Engineer: The target is the N-acetyltransferase YjaB: MTVVLRAATAGDGAAVAEVYLRSYDTALPDVRRPHTDDEVREYIRHVVIPRGTTWVARAAGSVVGMMVLDGERLGQLYLDPAWRGRGIGDRFVALAKERSPDGLTLWTFQVNAPARRFYERHGFTPTQWTDGDNEEGEPDVRYDWRP

The starting nanobody, numbered sequentially along its chain, is: EVQLVESGGGLVQPGGSLRLSCAASGFTFSDELMYWVRQAPGKGLEWVATISKDGDQTYYVDSVKGRFTISRDNAKKSLYLQMNSLRAEDTAVYYCARAGPFPFYHRRKSEWSKYRGQGTLVTVSS

Modelled complex:
Amino acid sequence: MTVVLRAATAGDGAAVAEVYLRSYDTALPDVRRPHTDDEVREYIRHVVIPRGTTWVARAAGSVVGMMVLDGERLGQLYLDPAWRGRGIGDRFVALAKERSPDGLTLWTFQVNAPARRFYERHGFTPTQWTDGDNEEGEPDVRYDWRP
Amino acid sequence: EVQLVESGGGLVQPGGSLRLSCAASGFTFSDELMYWVRQAPGKGLEWVATISKDGDQTYYVDSVKGRFTISRDNAKKSLYLQMNSLRAEDTAVYYCARAGPFPFYHRRKSEWSKYRGQGTLVTVSS
């Protein structure tokens, strides 16, 4: 099964939103989402995608992963739960490092141990902790990568 | 220092019009997608309208389509919202925003001043 990474287009908005929602709910069932599903769908379609900072992973005619990379900030990286463990995340991180060779920053929730292990394996180190300086009010941690 | 300063709010009767302005500084305005959000009393932030960096694509929440027009002047580093046929449900604080405070987790509350202004109040009341 061939997986292709490409920049998102306007037609990808609905599929990107569904990947985000499924991935979030599976990985973070105890972290409150401050916005309804429809608010997330509208925001992704009308703000996130039009910014031109989103990449998608496609397989079997479907969007199975998404990454938002805005300069040095890796804003979002989500995979369809059924497509995890196949190296797609590794490919997204490699793409992010190629496009931002001087460094990357991201935030992830402290409770998200799988995500934290994933980023640490890719050479990210934790640099700052908060007790919830975010809409969710959930403790998070900043990770930085430097070449 | 990034600054976004909204103006043009006020008290208006239903059916009336207002034009909101946003003066931007401290970043390359012409490189950025811009948008308006609003917060009605006791409610969360609601996305209203988005405009592409060149101004050639605009998007609106359904409740304002045909009544509101977003525009920008990149030479003046300014964003606008023309609001016509105003209704009581349009009463809110309106914020000018860059890639705003919604729903994506890496948008820090402590950095929100870099992404939106202080807001301008629009009150629609008979």

Analyst: All structures and binding effects here are predictions, as none of these binders has been made or assayed.

Engineer: What happens with G100→N and S110→Y in the binder's CDR3?

Analyst: The design ranks far worse. Originally, G100 just grazes target Y43 and S110 grazes target D133. The variant has no reliable pose, so its contacts cannot explain the drop.

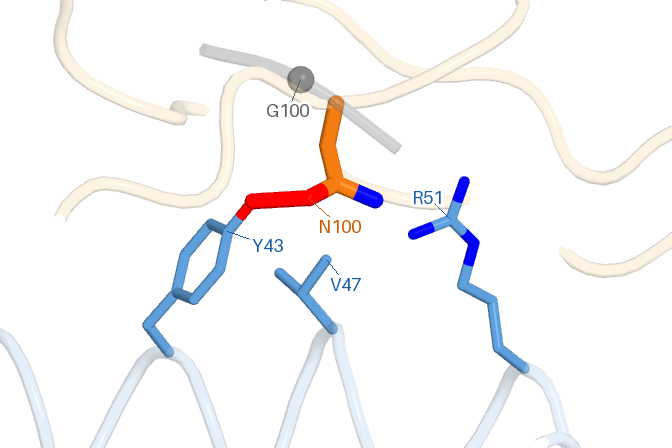
G100→N near target Y43, V47 and R51, with the old side chain gray, the new one orange and target residues blue. Here and below, any dashes link polar atoms that lie close in one sampled model; only those that persist from model to model count as bonds in the text.

Engineer: And P103→S with Y105→F, in the same loop?

Analyst: Computed binding is about level, so the start remains the incumbent. Serine rests against target Y43 as proline does. Phenylalanine keeps target F109 and adds Q76 and Y78, without a net benefit.

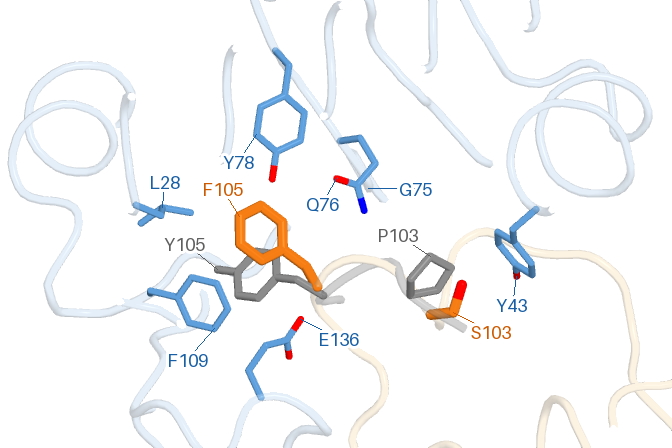
Y105→F and P103→S beside target Y43, Q76, Y78 and F109.

Engineer: What about Y35→F in CDR1 and R108→Y in CDR3?

Analyst: The rank hardly moves, and neither is kept. Position 35 touches target Y43 and V47 with or without its hydroxyl. Y108 retains target W107 but loses arginine's salt bridge to D140 and hydrogen bond to the D133 backbone. New contacts from binder G100 and F102 may compensate.

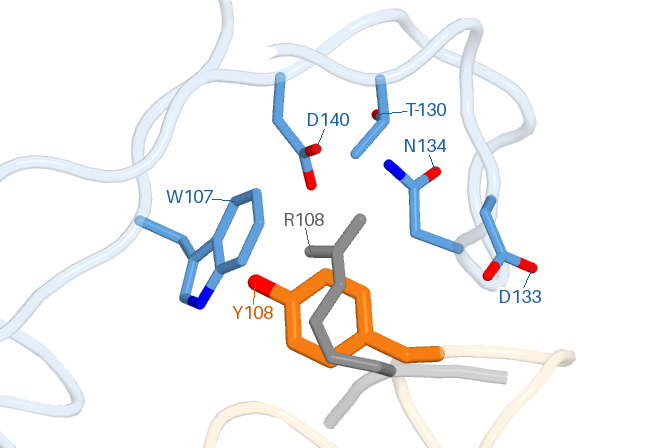
R108→Y beside target W107, D133 and D140.

Engineer: How does L33→V in CDR1 fare with Y105→V and W112→Y in CDR3?

Analyst: The modelled interface improves, making this the incumbent. Position 33 switches from target P50 to R51, and the smaller V105 still reaches target F109. Y112 keeps tryptophan's contact with target E135 and adds a hydrogen bond. Binder G100 and R107 gain hydrogen bonds to target R51 and Y43, respectively. These polar links may help, though no mutation is isolated.

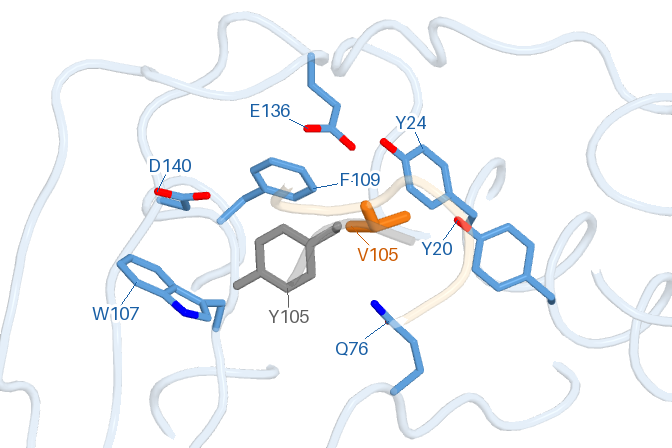
Y105→V among target Q76, W107 and F109.

Engineer: From there, what do G100→P, V105→Y and R107→Y do in CDR3?

Analyst: Computed binding goes up, and all three carry forward. The pose shifts. P100 lies against target V47 and R51, replacing glycine's backbone hydrogen bond to R51. The restored Y105 now meets target R51, V68 and D70 instead of F109, and hydrogen-bonds to T53. Y107 trades arginine's links to target Y43 and E135 for contact with R73, whose positive charge plausibly suits an aromatic neighbor.

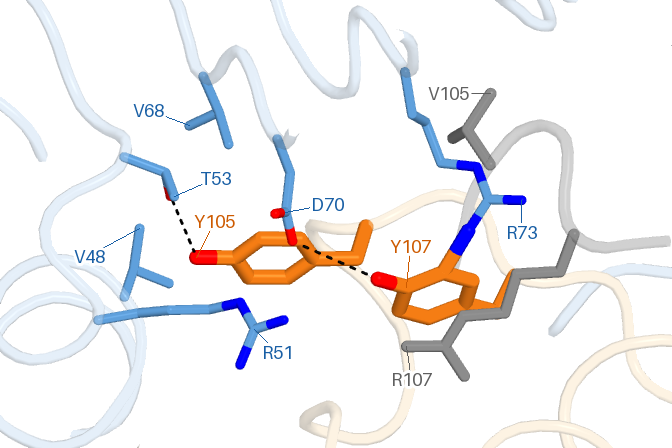
V105→Y and R107→Y near target R51, T53, V68, D70 and R73, with the old binder laid onto the new pose.

Engineer: What comes of Y59→Q in CDR2, plus H106→T and R108→Y in CDR3?

Analyst: This step ranks far below the incumbent. There, Y59 touches target H46 and P50, H106 and R108 touch target W107, and R108 pairs with target D140. The variant cannot be placed with confidence. Losing these contacts together may be too costly, but R108→Y also appears in an earlier neutral step, so the blame is uncertain.

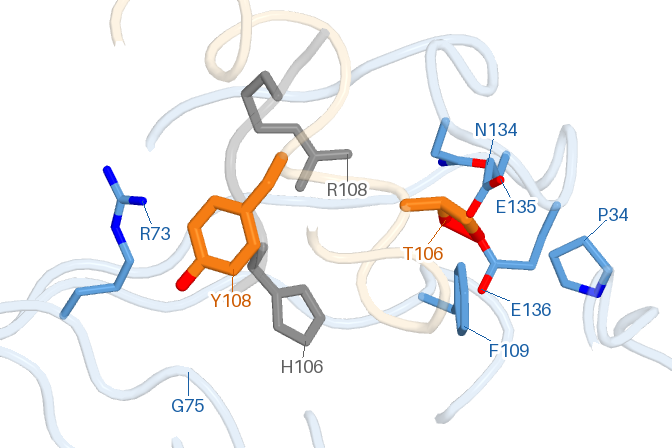
R108→Y and H106→T near target R73, F109, N134 and E135.

Engineer: And Y35→R with F104→Y and Y105→A?

Analyst: They are predicted to destabilize the complex greatly. In the incumbent, CDR3's F104 nestles in a largely hydrophobic patch including target Y20, V40, Y43, I44 and V48. In the variant's shifted pose, Y104 meets target H35 instead. Alanine loses Y105's packing and hydrogen bond, while R35 touches target Y43 rather than bonding to R51. Losing both aromatic anchors is a likely cause.

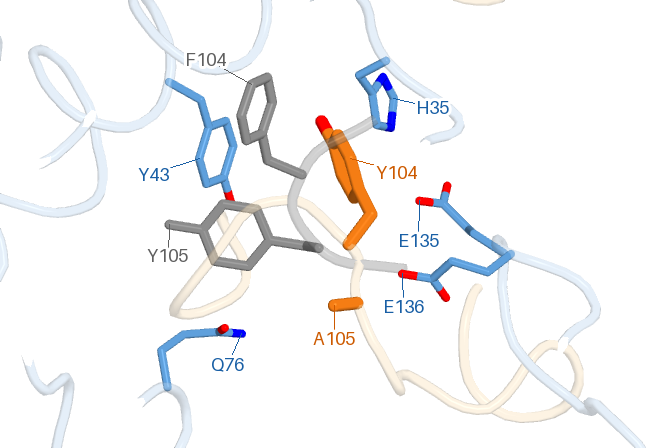
F104→Y and Y105→A near target H35, Y43, Q76 and E136, with the old binder superimposed on the new pose.

Engineer: Suppose the mutations are Y105→V and H106→L?

Analyst: Computed binding goes down. Valine gives up tyrosine's site around target T53 and only skims the surface. L106 exchanges target W107 for G75 and a backbone hydrogen bond to R73. Valine belongs to an earlier incumbent, so what suits position 105 probably depends on the surrounding loop and pose.

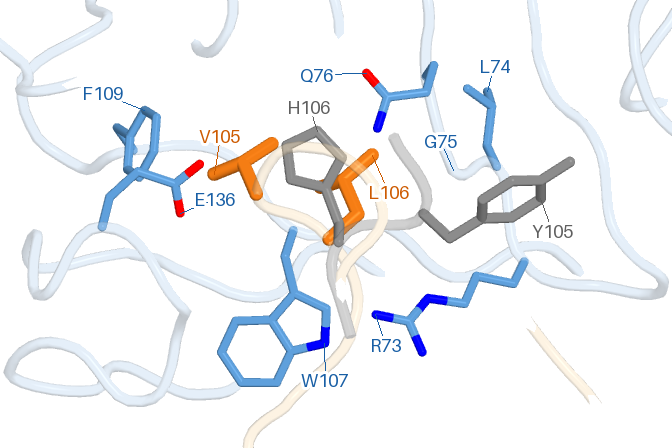
Y105→V and H106→L near target R73, G75, W107 and F109, with the old binder overlaid.

Engineer: How about F104→M, H106→L and Y107→W?

Analyst: The modelled interface deteriorates. M104 preserves the backbone hydrogen bond to target Q76 but loses the ring's hydrophobic contacts. L106 again bonds through its backbone to target R73, while W107 lacks tyrosine's steady contact there. Hydrophobicity alone seems insufficient without the matching shape.

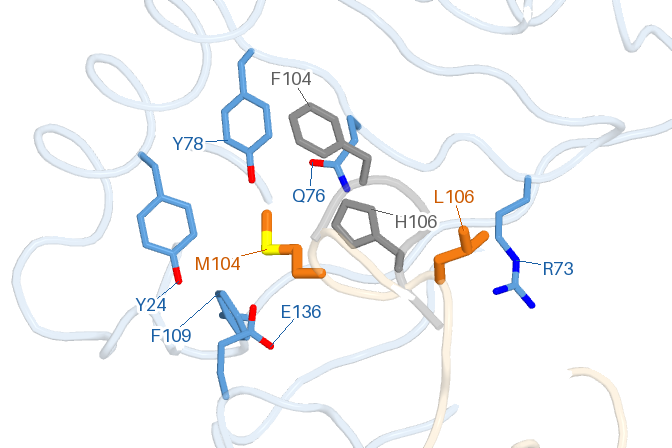
F104→M and H106→L near target R73, Q76 and Y78, with the old binder overlaid.

Engineer: What follows from Y105→R and Y107→G?

Analyst: Computed binding falls sharply. R105 settles against target F109, away from tyrosine's site, and glycine has no side chain to lay against target R73. Arginine may be unwelcome beside target R51, and glycine may loosen the loop.

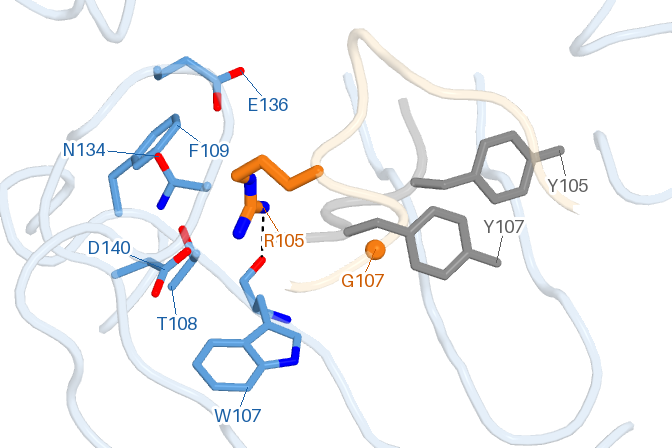
Y105→R and Y107→G near target W107, F109 and D140, with the old binder overlaid.

Engineer: Where do P100→A, P103→Q and E111→Y leave CDR3?

Analyst: The modelled interface deteriorates severely. A100 merely brushes target Y43 and V47, losing proline's closer fit. Q103 swaps packing against target H35 and Y43 for R51 contact and a backbone hydrogen bond to Y43. Neutral Y111 cannot keep glutamate's salt bridge to target R73. Lost rigidity and lost charge pairing could both contribute.

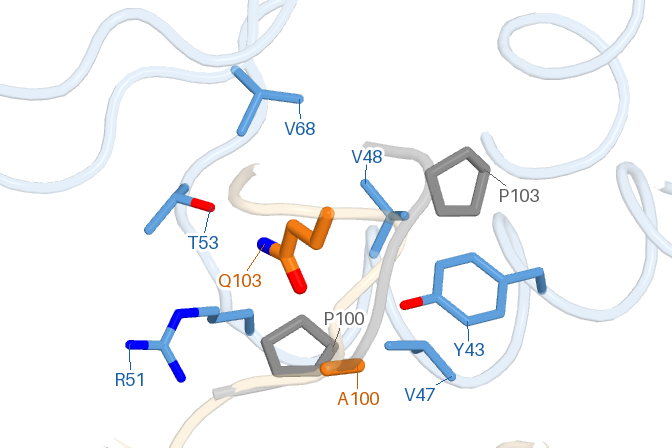
P103→Q and P100→A near target Y43, V47 and R51, with the old binder overlaid.

Engineer: What about V33→L in CDR1 and Q57→E in CDR2?

Analyst: The pair is predicted to stabilize the complex and joins the incumbent. Valine scarcely reaches target P50 and R51, whereas the longer leucine sits against both. Position 57 has no steady target contact before or after. That points toward leucine, although the added charge could also matter.

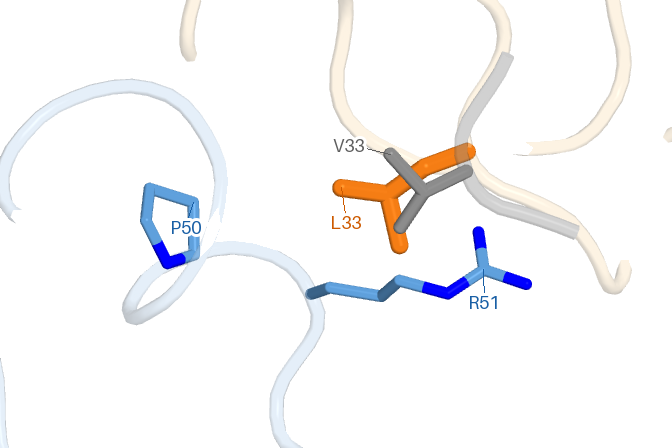
V33→L beside target P50 and R51.

Engineer: And P101→V, F102→D and H106→M in CDR3?

Analyst: That ranks worse. V101 loses a backbone hydrogen bond to target Y43. D102 bonds to Y43 but gives up phenylalanine's contact with target E135. M106 gains a backbone hydrogen bond to target R73, which histidine only grazes. Binder residues 108 to 110 also lose contacts with target D133 and N134, suggesting the disturbance spreads along the loop.

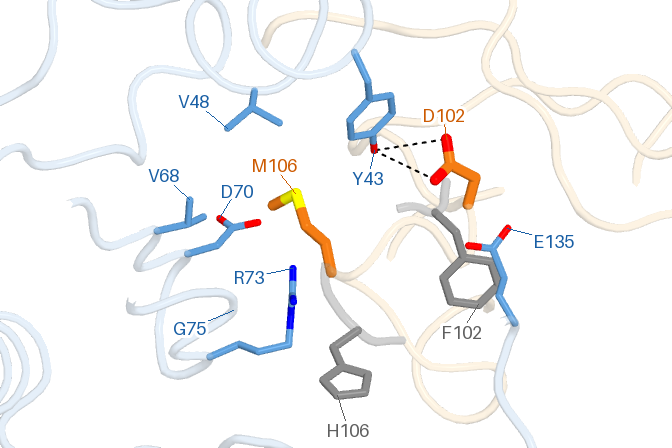
H106→M and F102→D near target Y43, R73 and E135.

Engineer: How do P103→G, H106→G and Y107→R compare?

Analyst: They are predicted to destabilize the complex. G103 loses proline's contacts with target H35 and Y43, though G106 gains a backbone hydrogen bond to target R73. R107 replaces tyrosine's R73 contact with a salt bridge to target D70, but approaches the positive R51. Repulsion and a floppier loop may outweigh the new bonds.

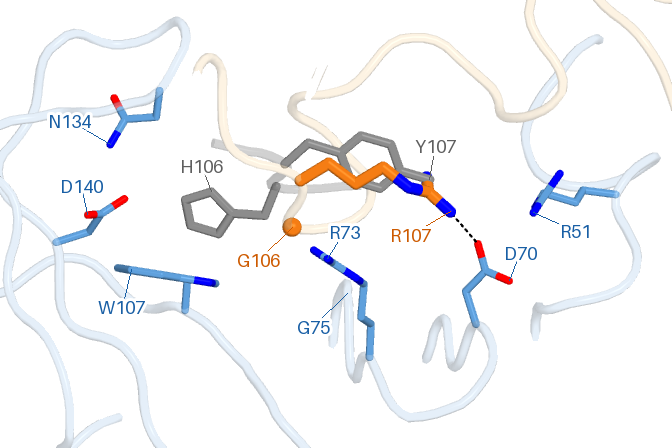
Y107→R and H106→G near target R51, D70 and R73.

Engineer: And A99→W with P100→Q, early in CDR3?

Analyst: Computed binding drops steeply. Tryptophan leans on target R51 and D70, where alanine hardly reaches R51. However, Q100 leaves proline's place against target V47 and R51 for Y43, and binder F102 loses target E135. The added bulk or the missing proline may distort the loop.

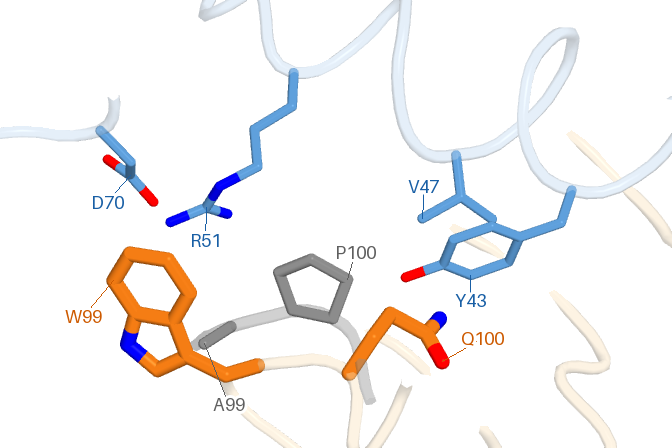
P100→Q and A99→W beside target Y43, V47, R51 and D70.

Engineer: Which design ranks best overall?

Analyst: The incumbent from the V33→L and Q57→E step, which ranks far better than the start and has a confidently predicted interface. Positions 33 and 105 are back to their starting residues, leaving Q57→E, G100→P, R107→Y and W112→Y as the net mutations.

Its sequence is: EVQLVESGGGLVQPGGSLRLSCAASGFTFSDELMYWVRQAPGKGLEWVATISKDGDETYYVDSVKGRFTISRDNAKKSLYLQMNSLRAEDTAVYYCARAPPFPFYHYRKSEYSKYRGQGTLVTVSS

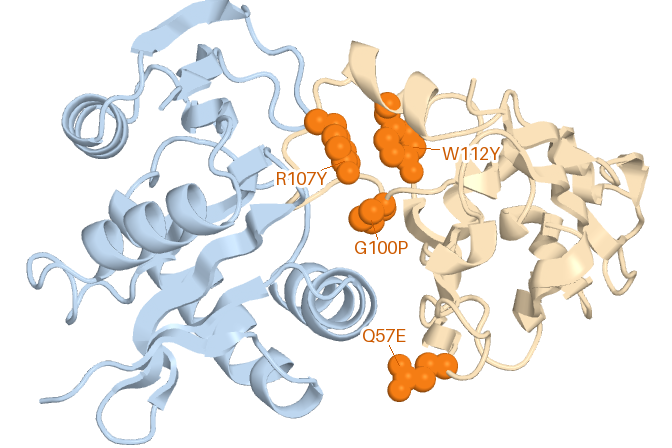
The final complex, with the target pale blue, the binder pale orange and side chains that differ from the start as orange spheres.

Engineer: So what does this target want from a binder?

Analyst: The predictions favor an aromatic, proline-rich CDR3: phenylalanine at 104 in the patch around target Y20, Y43 and I44, tyrosine at 105 reaching target T53, tyrosine at 107 against target R73, and prolines at 100 and 103. Binder L33, Y35, Y59 and framework W47 cover the target's helical stretch from Y43 to R51. Polar residues complete the interface, with binder R108, K109 and S110 engaging target D133, and acidic E111 pairing with target R73.

In this pose, the predictions disfavor replacing the rings at 104, 105 and 107, exchanging the loop's prolines for more flexible residues, or putting positive charge near target R51. Because every step combines mutations, these preferences for individual positions remain inferences.